Designing a minibinder against arsenate reductase

The surface in question is a mostly helical patch on arsenate reductase from Cytophagales, where leucines, a tyrosine and a glycine lie among positively charged lysines and an arginine. A 65-residue minibinder covers it, mainly with its second and third helices.

Target: MVWYKKIFMEKHSKEIKLITHHKKSFDKKAMGYAKLTPNAVQEVNLDETKLTPRMIKEIVDELGIEINDIVDRDSDLFKNEYEGVDLSKDDWLKVLSEKSELLKTPIVLSNNESFIVDTPSRLLEFREKYFKTETK

Starting binder: MPDAKAAFELALRIIKKNPNSEIQLSAIDFFVQEGGADDDEELDLFLQLVDEYQEVQREREKKKQ

Predicted complex (target, then binder):
């Protein structure tokens, strides 16, 4: 069972878990948009919390991507310490768990759809698709 | 955005006064689309609008009990 679905995403739940680096303006804006949905939003702020390697693997699997796709190659930490470094999947999981600055954020996890947020307004489209009430 | 505070006050008034939640959301999104969240001060104003929207929805849910 995936960790984030165990407590907060029961069948029929409209909860959203947003994984962020809250100090980043992009992630603050995305969190603001996420709070406009009519349902519960839980922020997992990586500035204060670390994910285990198992949790990161489950997130990658839920997103349907490869481990390298969750690595933030634009971060200063990557450019300074990991440029040109070839790591196995297991080694990446350990590194990402210890150095969350390397994780791409924000990430939406939900029962409907899970994705890495490339623009903050993507969350309004997500809201409209899954949470907008009928107008008639 | 040269009139960010004026845009904020207008959006805040819509959120507090207009009972239609979709109009309230449109006011917030318009603030952002017109550049109202491009720097730290404008981002803080955006987040205040979000907080007010949430408070209005919570007060409406209390009144339905």
């Amino acid at each position: 069972m995936v960790w984030y679905k165990k407590i907060f995403m029961e069948k029929h739940s409209k909860e959203i878990k947003l994984i962020t680096h809250h100090k980043k303006s992009f992630d603050k804006k995305a969190m603001g948009y996420a709070k406009l949905t009519p349902n519960a939003v839980q922020e997992v702020n990586l500035d204060e919390t670390k994910l285990t390697p198992r949790m990161i693997k489950e997130i990658v699997d839920e997103l349907g991507i490869e481990i390298n796709d969750i690595v933030d190659r634009d971060s200063d930490l990557f450019k300074n310490e990991y440029e040109g470094v070839d790591l196995s999947k297991d080694d990446w999981l350990k590194v990402l768990s210890e150095k969350s600055e390397l994780l791409k954020t924000p990430i939406v996890l939900s029962n409907n759809e899970s994705f890495i947020v490339d623009t903050p307004s993507r969350l309004l489209e997500f809201r409209e698709k899954y949470f907008k009430t009928e107008t008639k | 955005m040269p009139d960010a505070k004026a845009a904020f006050e207008l959006a805040l008034r819509i959120i507090k006064k207009n009972p239609n939640s979709e109009i309230q959301l449109s006011a917030i999104d318009f603030f952002v689309q017109e550049g109202g969240a491009d720097d730290d001060e404008e981002l803080d104003l955006f987040l205040q609008l979000v907080d007010e929207y949430q408070e209005v929805q919570r007060e409406r849910e209390k009144k339905k009990q």

Every structure and binding outcome here is computed from a model of the interface, not measured. Each mutant is made from the best binder so far, called the baseline, and is compared with it.

1. Q: What do I28→M in helix 2 and L47→K in helix 3 do? A: The mutant scores far below the baseline. Binder I28 rests against target L36, while L47 grazes target K28 and G32. A flexible methionine may fit less snugly, and the new lysine may repel K28, but the model finds no reliable pose to check.

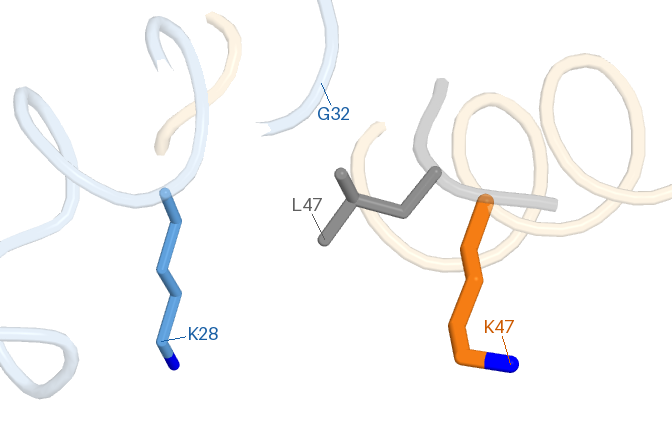
L47→K overlaid on the earlier pose near target K28 and G32, with the old side chain gray, the new one orange and target residues blue. In every panel, a dashed line is a polar contact in that particular model; the discussion ignores those that don't recur across predictions.

2. Q: How about E22→Y in helix 2 with L43→F in helix 3? A: This is a large predicted loss, with no trustworthy placement. Tyrosine cannot keep binder E22's salt bridge to target R127, and phenylalanine may be too bulky where L43 meets target S25, K28 and K29.

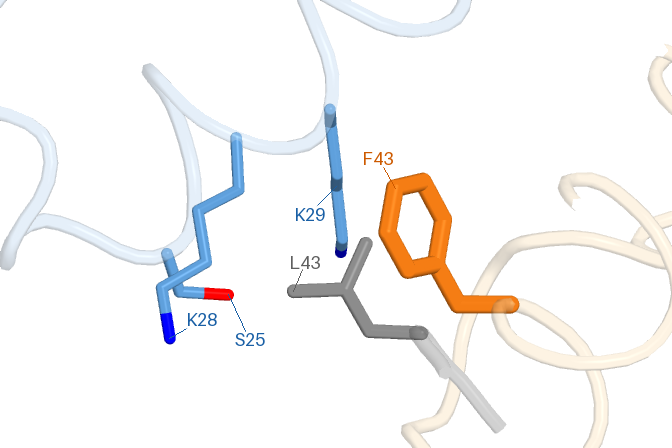
L43→F beside target S25, K28 and K29.

3. Q: What follows from L47→E and D51→E, both in helix 3? A: The predicted effect is positive, and both edits enter the baseline. Binder L47 only brushes target K28 and G32, as D51 does target K35. Neither glutamate makes a lasting contact, and binder L43 loses its packing against target K29, so contacts do not explain the gain. Extra negative charge near these lysines may help at a distance.

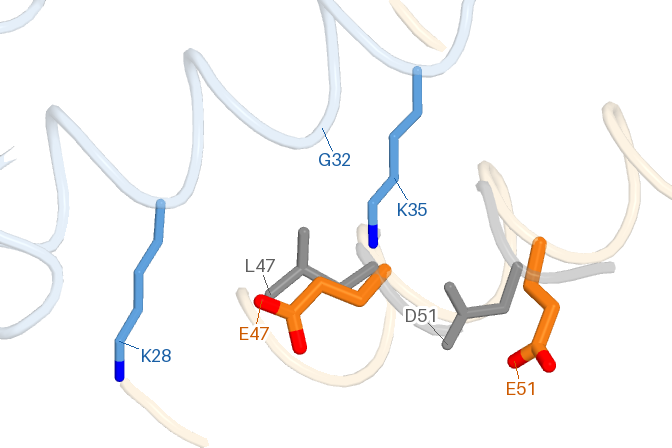
L47→E and D51→E with target K28, G32 and K35.

4. Q: What happens with I28→Y and, in helix 3, Y53→W? A: The pair is predicted to be highly damaging. Both original side chains lean on target L36, and larger rings may crowd it, though the mutant's position is too uncertain to tell.

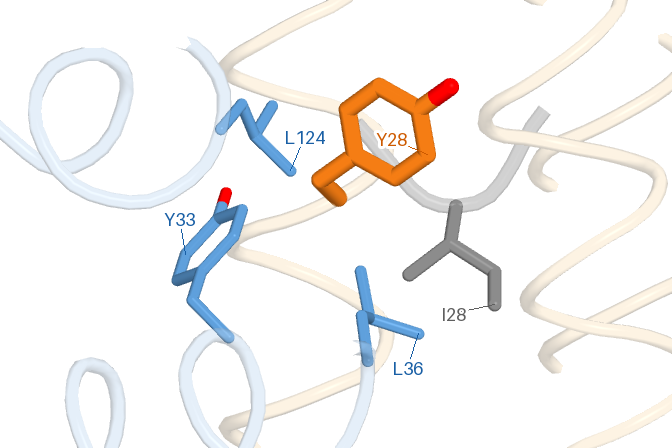
I28→Y among target Y33, L36 and L124.

5. Q: How do D29→L in helix 2 and V50→M in helix 3 fare? A: The mutant is far less likely to bind, by the model, and has no dependable pose. Binder D29 touches target Y33 and L124 and hydrogen-bonds to Y33, which a leucine side chain cannot do. Binder V50 fits against target G32, K35 and L36, where methionine may be too long.

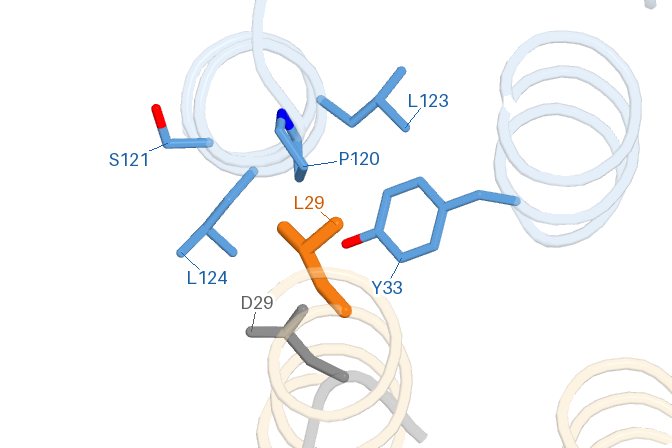
D29→L with target Y33, P120 and L124 among its neighbours.

6. Q: And I28→V with Y53→E? A: The predicted effect is strongly negative, and the binder cannot be placed with confidence. Valine shortens one partner of target L36, while glutamate replaces the other's ring with a charge. Together they plausibly strip that leucine of its nonpolar cover.

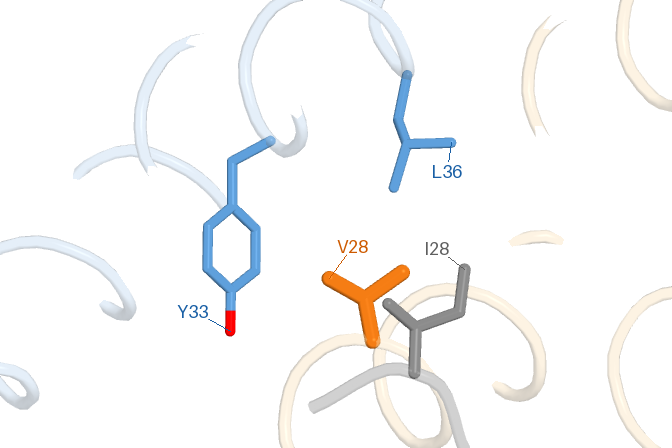
I28→V next to target Y33 and L36.

7. Q: What comes of E22→M and V32→F in helix 2? A: They score far below the baseline. Binder V32 contacts target Y33, and F32 also reaches target K29 and P120. M22, however, gives up the salt bridge to target R127 and merely skims target T135. The lost charge pair may outweigh the wider packing, or the ring itself may fit poorly.

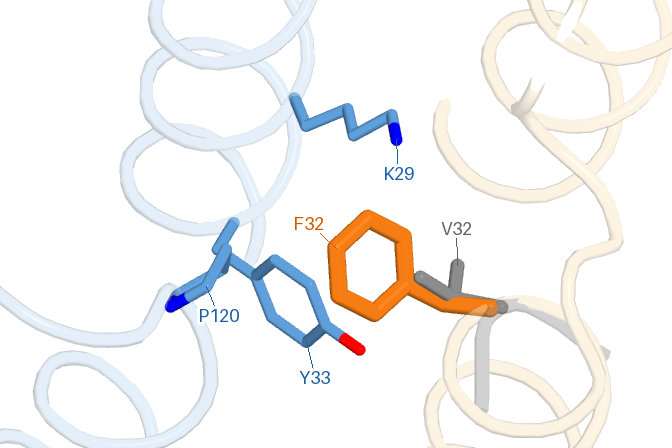
V32→F with target K29, Y33 and P120.

8. Q: What about S21→H in helix 2 and F46→R in helix 3? A: The result is a steep predicted loss, without a convincing pose. Binder S21 hardly reaches target R127, but F46 lies across target K29, G32 and Y33. Glycine leaves room for a flat ring, whereas arginine brings positive charge beside a lysine, making F46→R the likelier culprit.

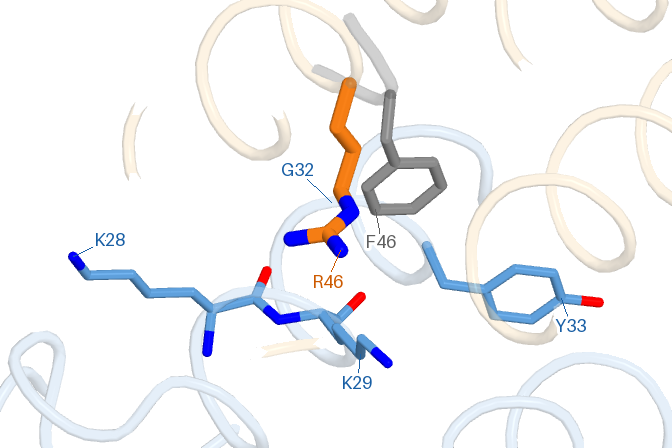
F46→R facing target K28, K29, G32 and Y33.

9. Q: How does the binder take N20→H, in a loop, with S21→N? A: It becomes much less likely to bind, by the model, which no longer settles on a pose. Binder N20 has no stable target contact and S21 only grazes target R127, so the contacts leave this result unexplained.

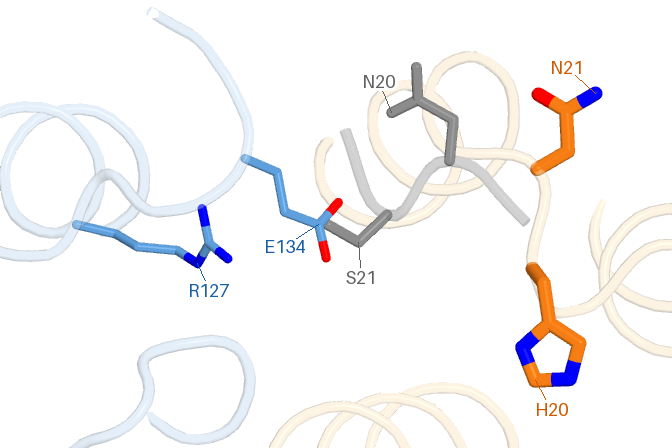
S21→N and N20→H overlaid on the earlier pose near target R127 and E134.

10. Q: Where does S21→K with R60→T, in helix 3, land? A: It scores below the baseline. Binder K21 loses serine's faint touch on target R127, and position 60 makes no persistent contact either way. Repulsion between the lysine and R127 is one possible cause.

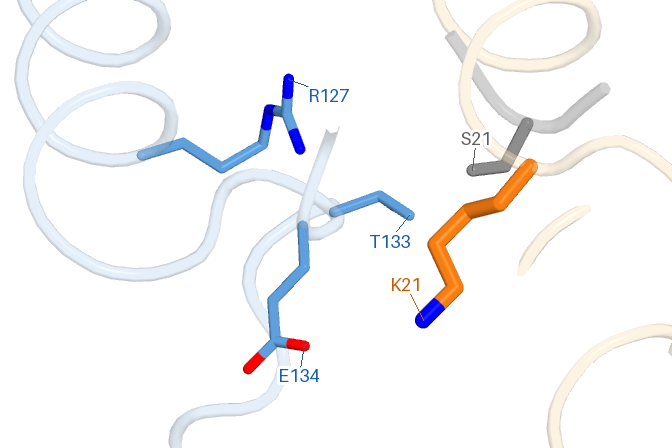
S21→K near target R127, T133 and E134.

11. Q: What is the effect of V32→I with F46→G? A: It is predicted to be severely damaging, leaving no reliable pose. Isoleucine modestly enlarges a side chain that meets target Y33. Glycine removes the whole ring covering target K29, G32 and Y33, and may also loosen helix 3.

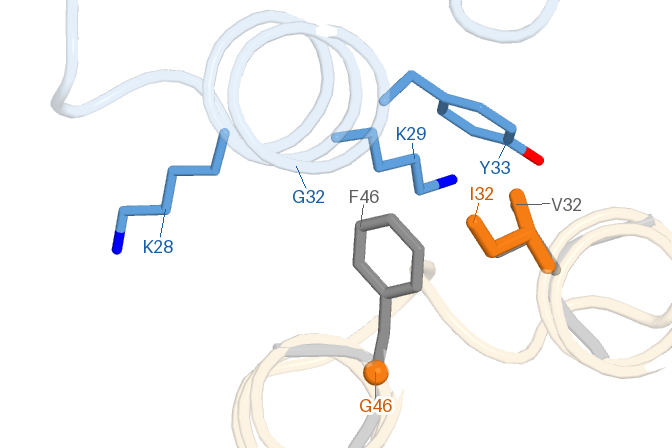
V32→I and F46→G overlaid on the earlier pose with target K28, K29, G32 and Y33.

12. Q: What if V32→A accompanies F46→G instead? A: This too is a large predicted loss, with an uncertain placement. Whether target Y33's partner at binder position 32 grows or shrinks, the outcome is alike. That points toward the missing F46 ring, though F46→G is not tested alone.

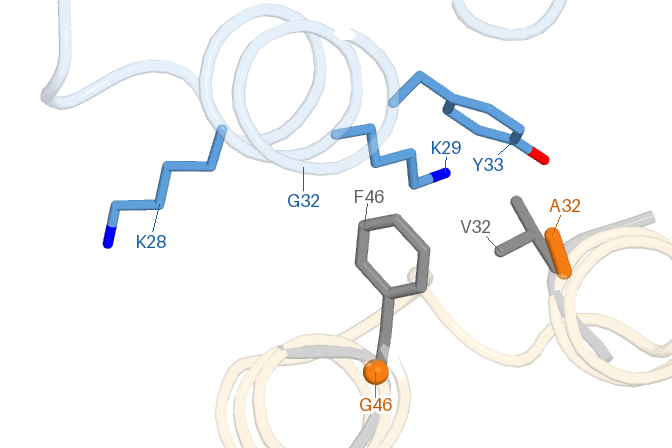
F46→G and V32→A set on the earlier pose beside target K28, K29, G32 and Y33.

13. Q: How do S21→L and V32→P compare? A: They score far below the baseline, and no credible complex emerges. Binder S21 is marginal to target R127, while V32 sits against target Y33. Proline lacks the backbone hydrogen that helices use for bonding, so it may distort helix 2.

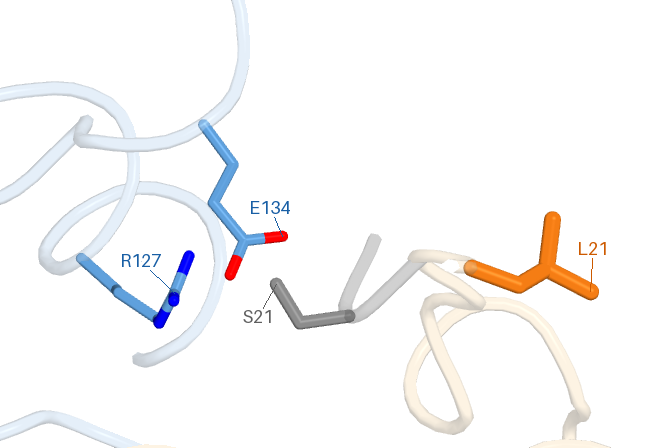
S21→L overlaid on the earlier pose near target R127 and E134.

14. Q: What do E22→D and L25→V in helix 2 bring? A: They bring a predicted gain, and both join the baseline. Binder D22 keeps the salt bridge to target R127, adds a hydrogen bond to target T133, and avoids glutamate's close approach to the like-charged target E128. V25 packs against target L36 and R127, just as leucine does. Elsewhere, binder L43 regains target K29 and Y53 hydrogen-bonds to the backbone of target L36, while Q54 loses its bond to the backbone of target K35. The shorter side chains may seat the binder better, but neither edit can take sole credit.

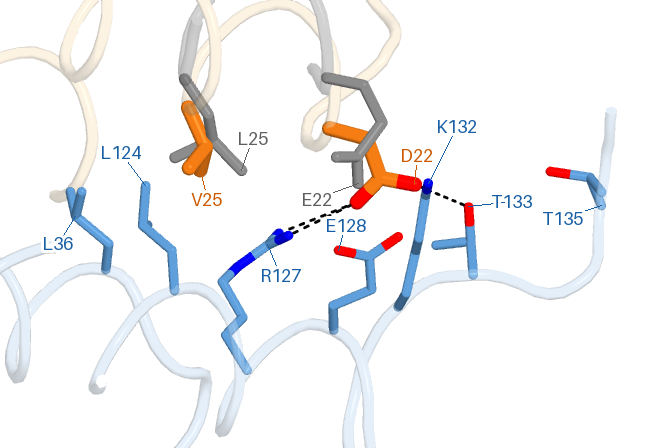
L25→V and E22→D amid target residues including L36, R127, E128 and T133.

15. Q: What happens with Y53→L and Q54→R in helix 3? A: The predicted effect is sharply negative. The new residues still touch target L36 and K35, respectively, but tyrosine's hydrogen bond is gone. Binder D22 also loses its salt bridge to target R127, and V25 and I28 come off target L36, suggesting that the whole binder shifts.

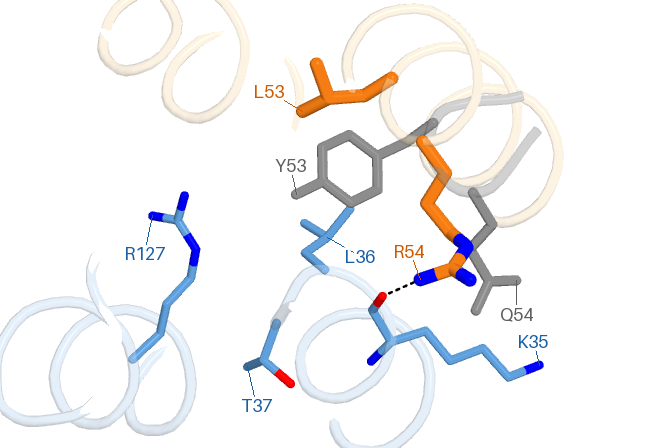
Y53→L and Q54→R with target K35, L36, T37 and R127.

16. Q: And V25→W with D29→Y? A: By the model, this mutant is far less likely to bind, and its pose is unresolved. Binder V25 nestles against target L36 and R127, and D29 against target Y33 and L124. Large rings probably overfill these spaces and disrupt the hydrogen bond to Y33.

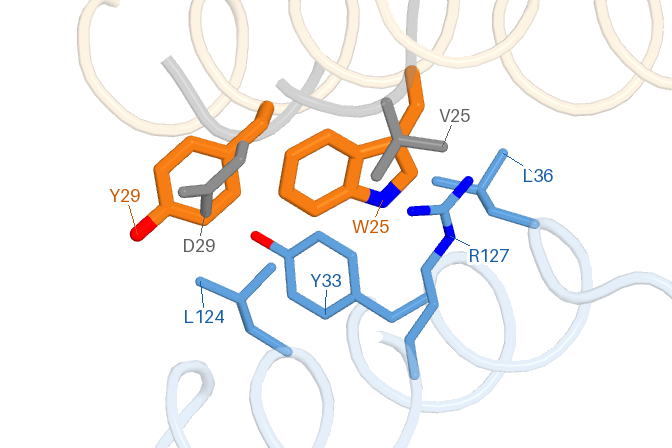
V25→W and D29→Y with target Y33, L36, L124 and R127.

17. Q: How do S21→A and I23→V in helix 2 fare? A: They are predicted to be tolerated, with no clear gain, so the baseline stays. Binder A21 still brushes target R127 but no longer T133, and position 23 has no regular contact in either form. Binder L43's packing against target K29 lapses at no evident cost.

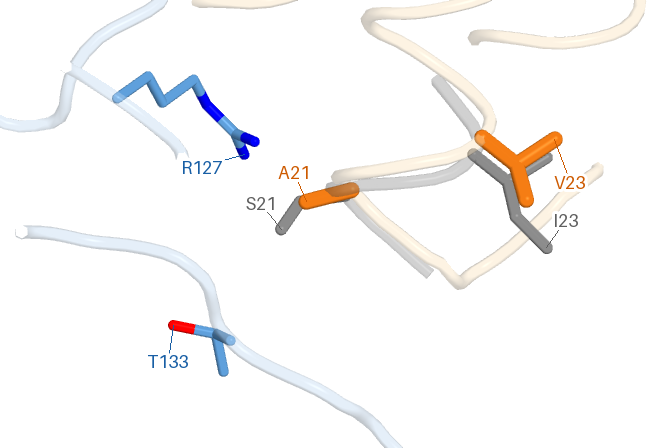
S21→A and I23→V with target R127 and T133.

18. Q: What about Q48→K and Y53→F in helix 3? A: The mutant scores about level with the baseline and is not carried forward. Binder position 48 has no consistent target contact before or after. F53 loses the backbone hydrogen bond but still covers target L36, suggesting that the ring matters more than the hydroxyl.

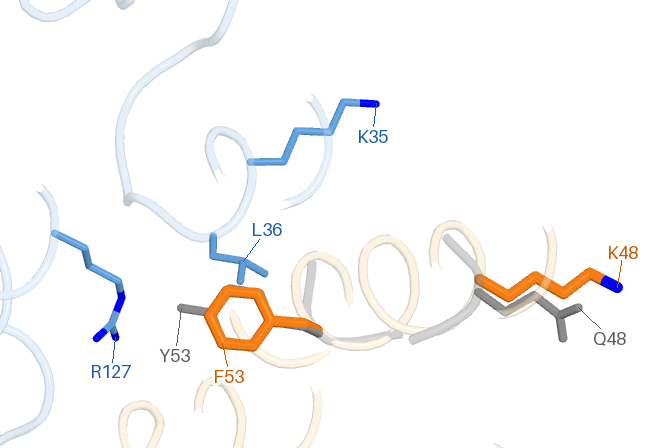
Y53→F and Q48→K with target K35, L36 and R127.

The best design is mutant 14, which carries E22→D, L25→V, L47→E and D51→E. It scores far above the starting binder, and its interface is predicted with confidence.

Final binder: MPDAKAAFELALRIIKKNPNSDIQVSAIDFFVQEGGADDDEELDLFEQLVEEYQEVQREREKKKQ

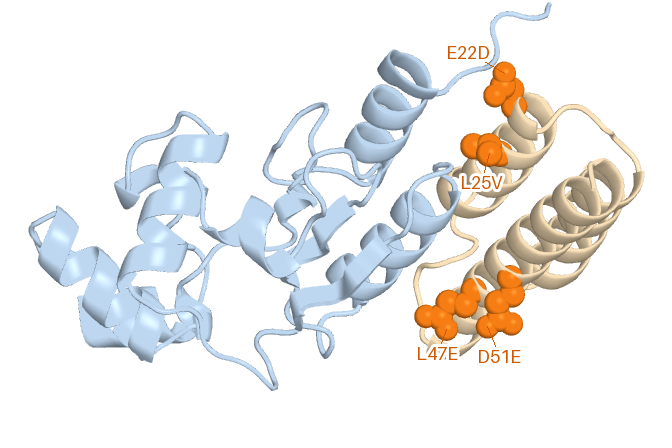
The final complex, with the target pale blue, the binder pale orange and side chains that differ from the start as orange spheres.

Against this target, the predictions favor a closely fitted nonpolar core. Binder V25, I28, V50 and a tyrosine or phenylalanine at 53 surround target L36. Binder F46 and V32 cover target K29 and Y33, with L43 alongside, while Q54 rests on target K35.

Around that core, they favor short acidic side chains: binder D22 for target R127 and T133, and D29 for target Y33. The backbone of binder A37 adds a hydrogen bond to target K29, and glutamates at 47 and 51 appear to suit the lysine-rich surface.

The predictions disfavor mutants that enlarge core residues, remove the ring at 46 or 53, drop the acid at 22 or 29, or put glycine or proline into the contacting helices. Binder position 21 seems best kept small. Because every edit comes paired with another, these preferences for single positions remain inferences.